# Editing a nanobody against a PAS domain-containing protein

The target is a PAS domain-containing protein from *Denitrobaculum tricleocarpae*.

Target sequence: MSDSASWDLADQIAKENFSQLNQLHIDNGVSPPKVVWQPRGRDLQHEQLQFLLAYWKNLSDGDGRVAADEIDPLNMWPALGFVILVDVVEGGEDFRVRVYGSAIAQSVDVDVTGKLISETPWQGVVMDFFYAVYRAVLIRPEPLYTEHEPPADVGVKLWHRLMLPLGGADGKICRVLVGNVPGEWRKPVKDGED

Starting nanobody, numbered sequentially along the chain: QVQLVESGGGSVQAGGSLRLSCAASGSLSDLGILGWFRQAPGKEREGVAALFNSGGPTYYADSVKGRFTVSLDNAKNTVYLQMNSLKPEDTALYYCAAQLPRGRRSGSGGNWDYWGQGTQVTVSA

The predicted pose of the binder on its target:
Amino acid sequence: MSDSASWDLADQIAKENFSQLNQLHIDNGVSPPKVVWQPRGRDLQHEQLQFLLAYWKNLSDGDGRVAADEIDPLNMWPALGFVILVDVVEGGEDFRVRVYGSAIAQSVDVDVTGKLISETPWQGVVMDFFYAVYRAVLIRPEPLYTEHEPPADVGVKLWHRLMLPLGGADGKICRVLVGNVPGEWRKPVKDGED
Amino acid sequence: QVQLVESGGGSVQAGGSLRLSCAASGSLSDLGILGWFRQAPGKEREGVAALFNSGGPTYYADSVKGRFTVSLDNAKNTVYLQMNSLKPEDTALYYCAAQLPRGRRSGSGGNWDYWGQGTQVTVSA
Repeated sequence: MSDSASWDLADQIAKENFSQLNQLHIDNGVSPPKVVWQPRGRDLQHEQLQFLLAYWKNLSDGDGRVAADEIDPLNMWPALGFVILVDVVEGGEDFRVRVYGSAIAQSVDVDVTGKLISETPWQGVVMDFFYAVYRAVLIRPEPLYTEHEPPADVGVKLWHRLMLPLGGADGKICRVLVGNVPGEWRKPVKDGED
Repeated sequence: QVQLVESGGGSVQAGGSLRLSCAASGSLSDLGILGWFRQAPGKEREGVAALFNSGGPTYYADSVKGRFTVSLDNAKNTVYLQMNSLKPEDTALYYCAAQLPRGRRSGSGGNWDYWGQGTQVTVSA
């Protein structure tokens, strides 16, 4: 997907128009993602995500702004291992993984800490999805909840993901706090049953 | 400024129960997150249980789920930790802690703002 097409998709997501996002997934043989702006705590199935949302809101200034320097992963222990911290690079042209939770790394059998999203081993529609939703959070700096299907070679069938914007000194979003929990696992494929 | 004072620690045999109390000298309504931590000898401090003053669900470390219960009594300005089915591995110094909401913070990043002195829990085999 071109950069201009990705930014157009992000703008549509920010406006709660999901038709093109859904069609992109259908065209690639993947179930459309669930996308929910401003989820409530009870809308989240996993206690790790419920904690992260409450923690983020506890730090907000009433206008829904949370400064990046107020976040320390060690103080988010109920969700430890399921947290990703992502730096915004060059205004959202790319994103760098600053922290990659150990439970997530075990689930996908790779640790991408320190890598740009463009440097990760993942391919296909999931990459278009990641860029579009990260960029949507830059356009609309509000909590965003998603459920999406990763590539078939990932052991996770469905990721439950919470994305929480973090502001820099200039008031622009410089980082995203992400909670990422397996909602469902794939069954192993036995030899000779394909 | 809030001071937190733990009590209720002691020695108990495995399978026993203890109830820890954390009395606050200031109003709990000024605090956002309340919780319990523990530190065993030679180990890093770890979170045990947490709740938000605004309500909602409680949170527990996997190692204590189903055995420990955190609760809040706003009228008594006290946070409790009920510890059941205690194991020797629960032996630690237990701390009460609190984190302010953003509008009342002194500028300490995501750190917990107030800590008690700790109360010792010892579980013998």

All complexes described here are computer models, and every binding outcome is a prediction drawn from them rather than a measurement.

## The CDR3 loop

Round 1 makes Q99M+R102K, and the pair ranks better than the starting design. The binder's Gln99 only grazes target Tyr55, Asn58 and Leu59, whereas methionine settles against Tyr55, a natural partner for a flexible nonpolar chain. Lys102 does what the arginine did: it makes a main-chain hydrogen bond with target Asn58, lies along Leu59, Ser60 and Asp61, and forms a salt bridge with Glu70. The backbone of binder Leu100 also gains a hydrogen bond to Asn58. The contacts hint at methionine, but the credit cannot be divided. Both edits enter the incumbent, the best design so far.

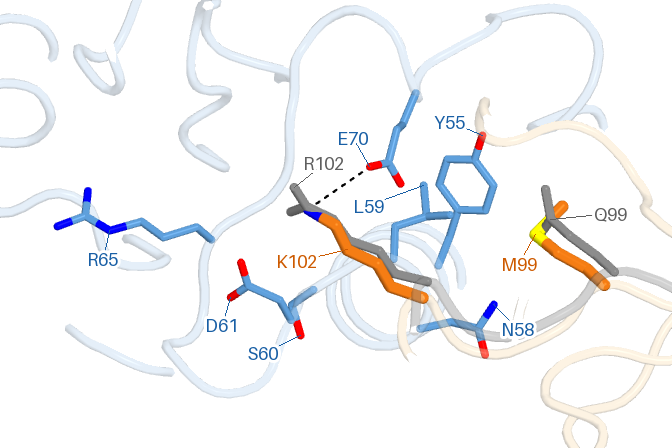
Q99M+R102K near target Tyr55, Asn58, Leu59 and Glu70, with old side chains gray, new ones orange and target residues blue. Throughout, dashed lines are the polar contacts of just the one model drawn; some don't hold up in repeat predictions, and the text doesn't count them.

Round 2 tries G110K, with a neutral predicted effect. Binder Gly110 uses its backbone to hydrogen bond with target Tyr55, Glu70 and Asn75. Lysine gives up those bonds and rests against Asp72, while binder Lys102 leaves target Ser60 and binder Asn111 loses its bond to Asn75. A positive side chain on this acidic stretch may offset the losses. The incumbent keeps glycine.

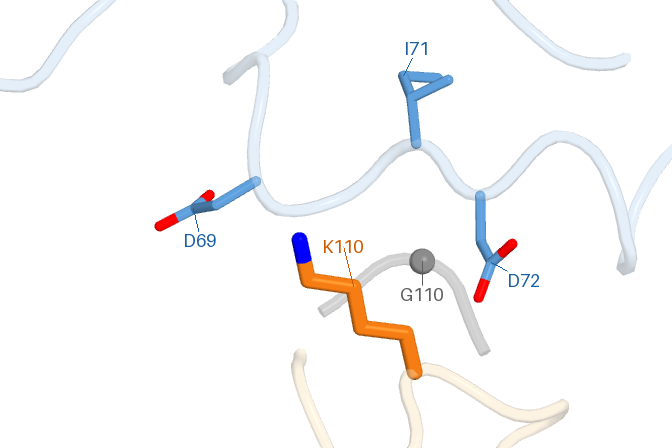
G110K beside target Asp69, Ile71 and Asp72, with the old binder superimposed on the new pose.

## CDR1 and CDR2 along the Phe51 helix

In round 3, G32V+F52Y ranks far worse. Binder Gly32 in CDR1 sits at the edge of target Asn58, and Phe52 in CDR2 covers target Phe51, Ala54 and Tyr55. The variant yields no reliable model of the complex, so there are no new contacts to read. Valine could crowd the loop, or the added hydroxyl could be unwelcome on a largely nonpolar patch. Neither edit is kept.

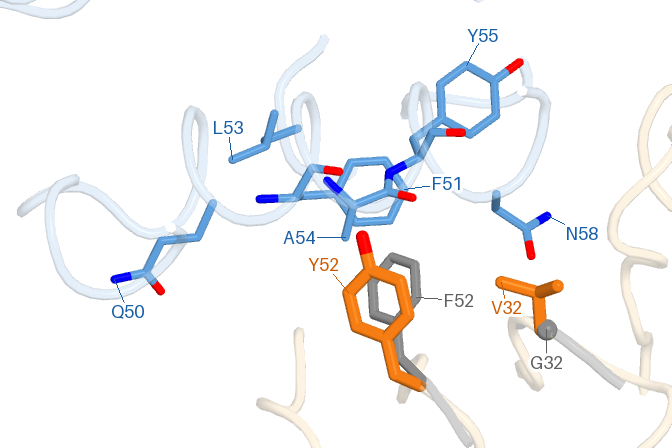
G32V+F52Y near target Phe51, Ala54, Tyr55 and Asn58, with the variant overlaid on the earlier design's pose.

Round 4 makes F52P alone, and the predicted effect is strongly positive. Proline retains the contacts with target Phe51 and Ala54 but no longer reaches Tyr55. Binder Ile33, already against Tyr55 and Asn58, now meets Phe51 too. A compact nonpolar ring probably lets the two loops fit the helix more closely than an aromatic does, and proline may also steady CDR2. Pro52 joins the incumbent.

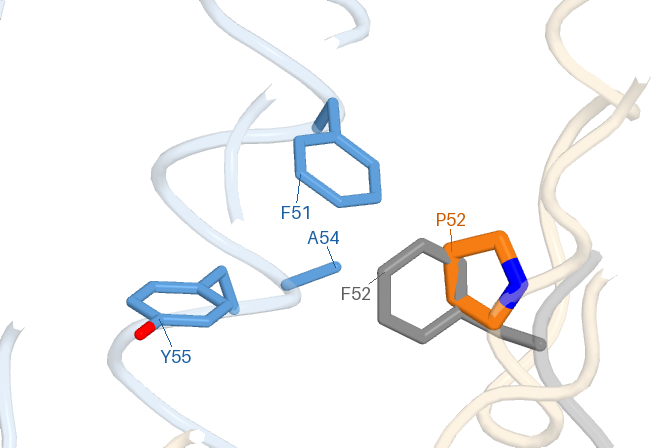
F52P facing target Phe51, Ala54 and Tyr55.

Round 5 brings P52S+Y59T, which ranks worse. Serine loses target Phe51 and only brushes Ala54. The binder's Tyr59 lies across target Glu47, Gln50, Phe51 and Pro78 and hydrogen bonds to the Phe51 backbone; threonine keeps just Glu47 and Pro78. Binder Pro57 picks up target Gln50, and the backbone of binder Tyr60 bonds to Glu47, evidently without making up the difference. Both edits uncover Phe51, a plausible cause of the decline, and both are dropped.

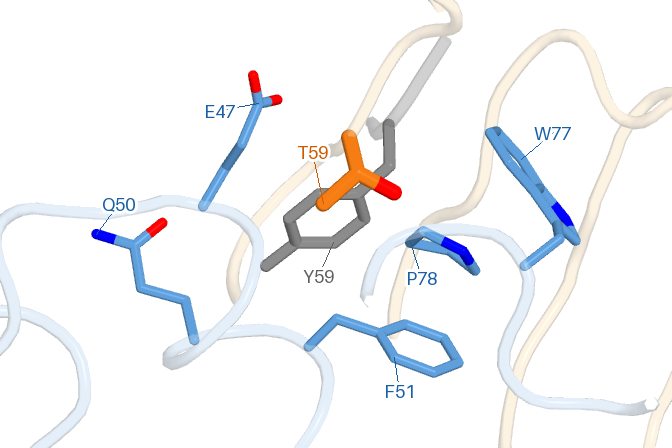
Y59T among target Glu47, Gln50, Phe51, Trp77 and Pro78.

For Y59R+G109V, in round 6, the predicted effect is strongly negative. The complex cannot be modeled with confidence. Arginine might seem to suit target Glu47, but it removes the ring that lay against Phe51 and Pro78. In CDR3, binder Gly109 only skims target Leu59 and Glu70, and a branched residue there could restrict the loop. Either edit may be responsible, and the incumbent stands.

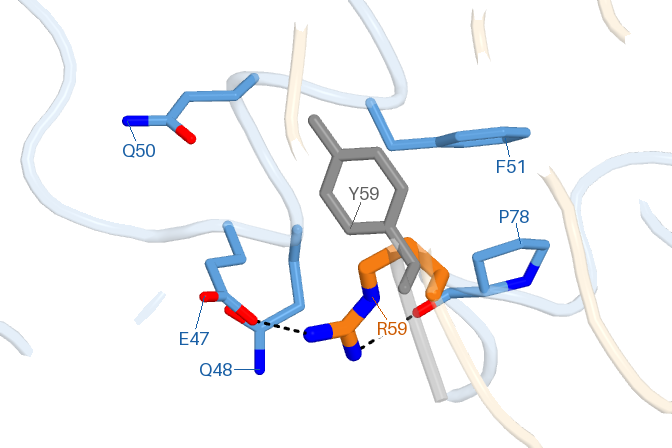
Y59R near target Glu47, Gln50, Phe51 and Pro78.

## Around target Asn58

Round 7 tests P101S, and this single edit ranks far worse. Proline and serine alike make only glancing contact with target Asn58. The difference appears next door, where binder Lys102 loses its hold on target Leu59, Ser60 and Asp61. Position 101 seems to matter through the placement of its neighbor, and a polar serine may favor a different local shape. Proline stays.

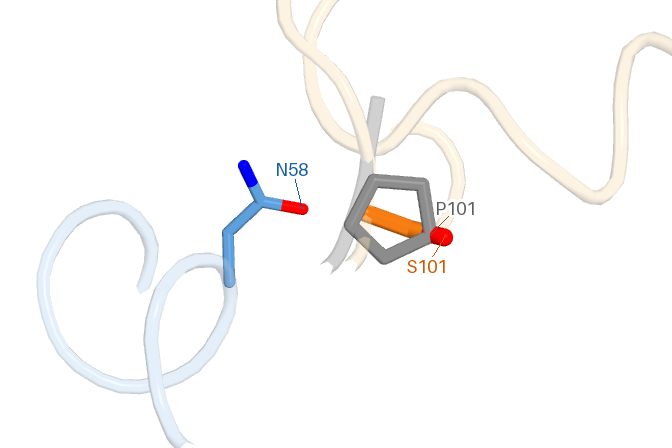
P101S next to target Asn58.

In round 8 the edits are I33Y+G110R, with a large negative predicted effect. No dependable pose emerges. Binder Ile33 fits against target Phe51, Tyr55 and Asn58, where a tyrosine may be too large, and arginine replaces the glycine whose backbone bonds to Tyr55 and Asn75. Since lysine was tolerated at 110 in an earlier incumbent, I33Y is the stronger suspect, though it is not isolated. Both edits are discarded.

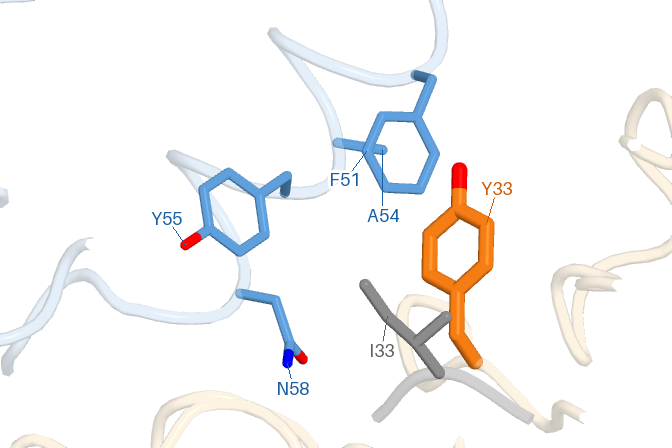
I33Y against target Phe51, Ala54, Tyr55 and Asn58.

Round 9 introduces L100W, which ranks far worse than the incumbent. Binder Leu100 engages the target through a backbone hydrogen bond to Asn58. With tryptophan that bond is gone, and only a marginal contact remains. The bulky ring may disturb how CDR3 folds against the nanobody itself, but the contacts alone do not explain so large a drop. Leucine is retained.

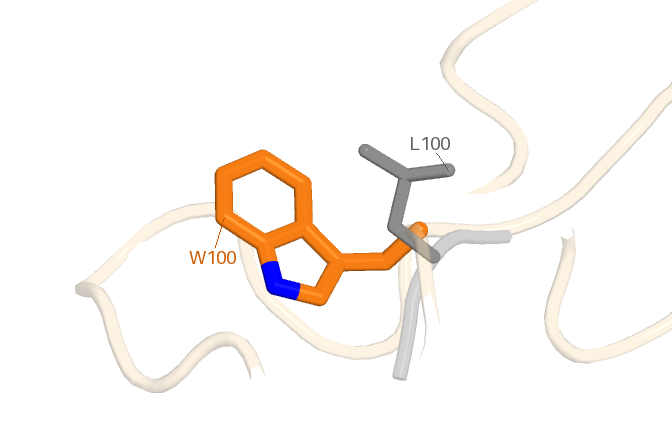
L100W, with no target residue close enough to be drawn.

## Both sides of the interface

Round 10 pairs Y59G+N111S, and the predicted effect is negative. Glycine strips away the binder tyrosine's broad contact and its bond to the target Phe51 backbone, leaving faint approaches to Glu47, Trp77 and Pro78. Binder Ala50 gains contact with Phe51. In CDR3, serine fails to keep the hydrogen bond from binder Asn111 to target Asn75. Losing the ring is the likelier cost, in line with round 5, although the two edits are not separated. Neither goes forward.

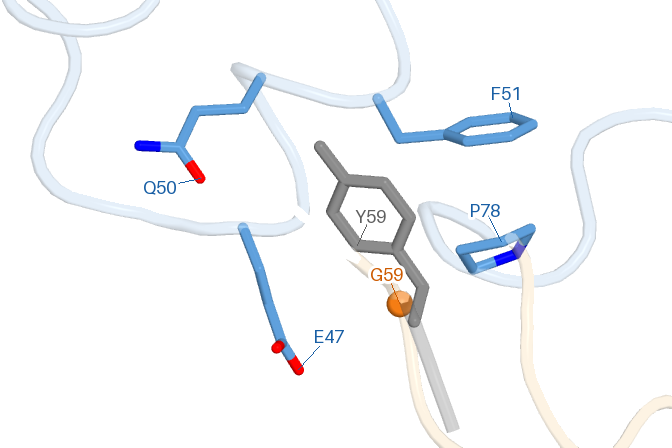
Y59G opposite target Glu47, Gln50, Phe51 and Pro78.

With G32I+G110Y, round 11 ranks far worse, and the modeling finds no convincing arrangement of the partners. Both edits put bulk where the binder had no side chain: Gly32 beside target Asn58, and Gly110 where the backbone bonds to Tyr55 and Asn75. As in round 3, a branched residue at 32 accompanies the loss of the pose, which suggests little room there without proving it. The incumbent keeps both glycines.

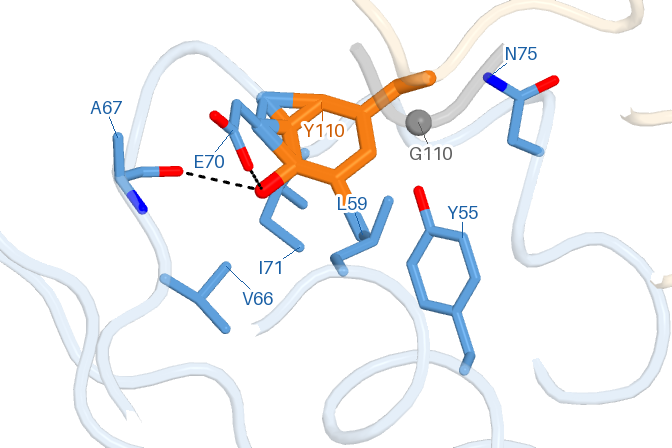
G110Y among target Tyr55, Leu59, Glu70, Ile71 and Asn75.

## The tip of CDR2

Round 12 makes G55D+P57F, and the variant ranks better. Binder Gly55 has no consistent contact with the target, and aspartate just reaches target Gln50 and Ala54. Binder Pro57 lightly touches Gln50, while phenylalanine finds no stable partner. These contacts do not account for the gain. A change in the shape of the CDR2 turn is one possibility, and neither edit can be credited alone. Both pass into the incumbent.

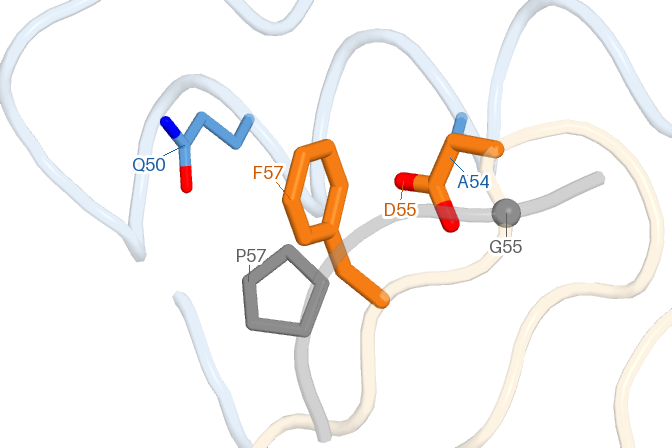
G55D+P57F near target Gln50 and Ala54.

## CDR3 near target Asn75

In round 13, P101A+N111R ranks about level with the incumbent. Alanine grazes target Asn58 as proline did, and arginine trades the hydrogen bond with target Asn75 for simple contact. Elsewhere, binder Asp55 meets target Ala54, binder Phe57 meets target Arg42, and binder Asp62 comes near the like-charged target Glu47. The tolerance of alanine suggests that serine's trouble in round 7 came from its hydroxyl more than from losing the proline ring. Neither edit is adopted.

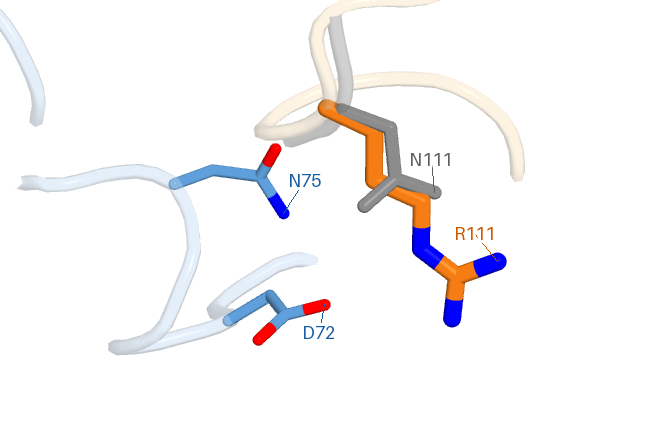
N111R, made together with P101A, beside target Asp72 and Asn75.

Round 14 isolates N111R, and the predicted effect is again neutral. The arginine lies against target Asn75 without the asparagine's hydrogen bond, so that bond appears replaceable. This also implies that P101A was roughly neutral in the previous round. Asn111 remains.

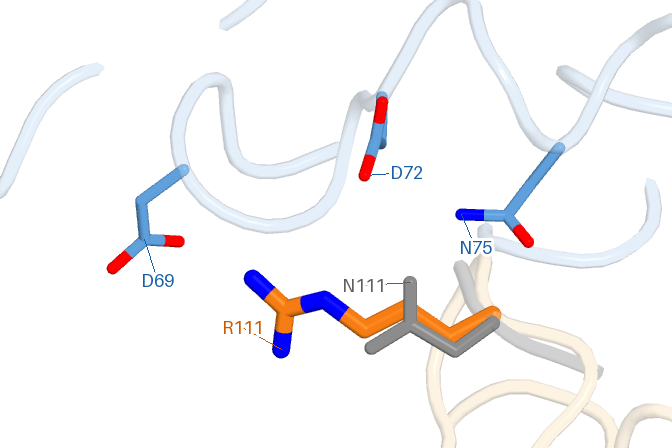
N111R alone, near target Asp69, Asp72 and Asn75.

R104L+N111R, in round 15, leaves the ranking essentially unchanged. Arg111 again rests on target Asn75, and binder position 104 makes no lasting contact as either arginine or leucine. That probably explains why its charge can go at no apparent cost. The incumbent is unaltered.

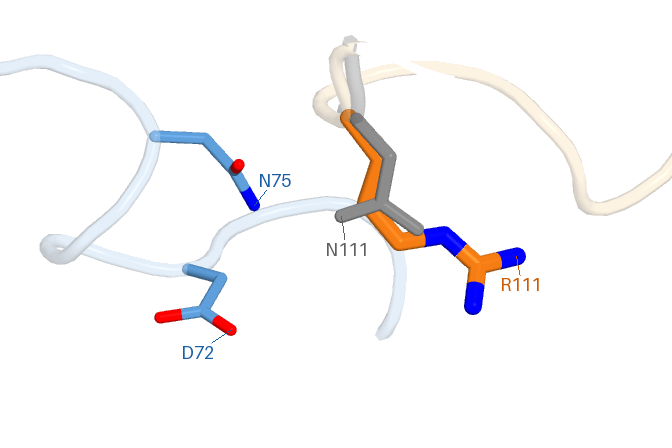
N111R, made together with R104L, next to target Asp72 and Asn75.

Round 16 tries M99Q+W112Y, which ranks about the same. Returning to glutamine moves binder residue 99 from target Tyr55 to Asn75. Binder Trp112 lies against Asn75 and hydrogen bonds to its backbone, whereas tyrosine contacts target Glu70. Binder Phe37 gains target Leu74, but the backbone bonds from binder Leu100 to Asn58 and from Gly110 to Tyr55 and Asn75 disappear. CDR3 apparently has a second, comparable way to sit, which cautions against crediting methionine alone in round 1 or blaming only the lost bond in round 9. The edits are not kept.

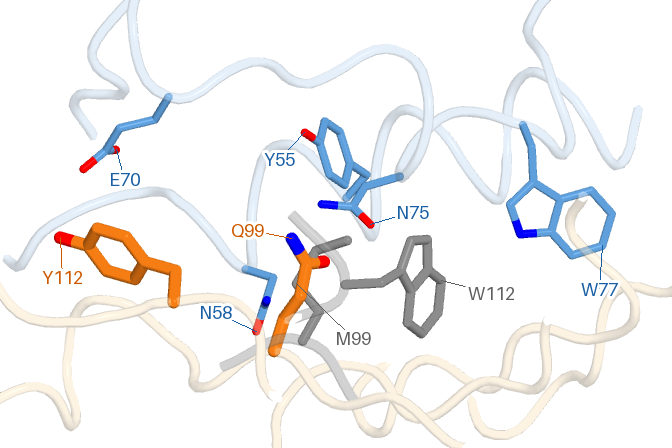
M99Q+W112Y among target Tyr55, Asn58, Glu70, Asn75 and Trp77.

## The whole interface

The best design is the round 12 incumbent, carrying F52P+G55D+P57F+Q99M+R102K. It ranks far better than the start, and its interface is predicted with confidence.

Final sequence: QVQLVESGGGSVQAGGSLRLSCAASGSLSDLGILGWFRQAPGKEREGVAALPNSDGFTYYADSVKGRFTVSLDNAKNTVYLQMNSLKPEDTALYYCAAMLPKGRRSGSGGNWDYWGQGTQVTVSA

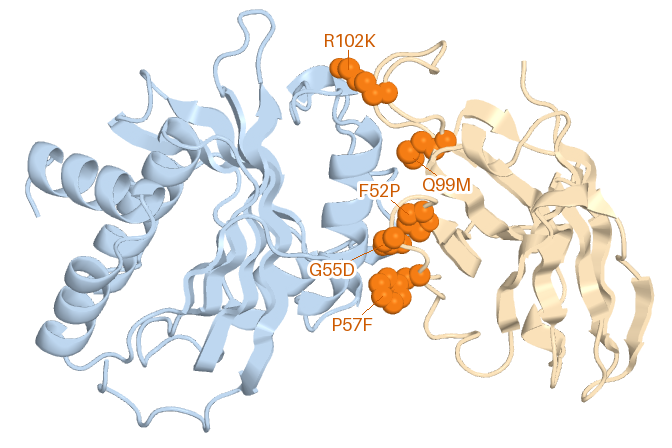
The final complex, with the target pale blue, the binder pale orange and side chains that differ from the start as orange spheres.

The predictions favor close nonpolar cover of the target helix bearing Phe51, Ala54 and Tyr55. The binder supplies it with Ile33, Ala50, Met99 and a compact Pro52, the only single edit to bring a gain. Every variant lacking the binder's aromatic Tyr59 ranks worse, though each carries a second edit. In the framework, Phe37 joins Ala50 against target Trp77, and Lys65 pairs with target Glu47. Asp55 and Phe57 are favored together, for reasons the contacts leave open.

In CDR3, the favored arrangement has a positive residue at 102 reaching target Glu70, supported by Leu100 and a small nonpolar residue at 101. Binder Gly110, Asn111 and Trp112 supply hydrogen bonds around target Asn75, but this stretch accepts some substitution, as does position 104.

The models argue most directly against tryptophan at binder position 100 and serine at 101. On the weaker evidence of paired edits, they also discourage branched residues at 32 and 109, tyrosine at 33 or 110, arginine at 110, and hydroxyl-bearing residues at 52.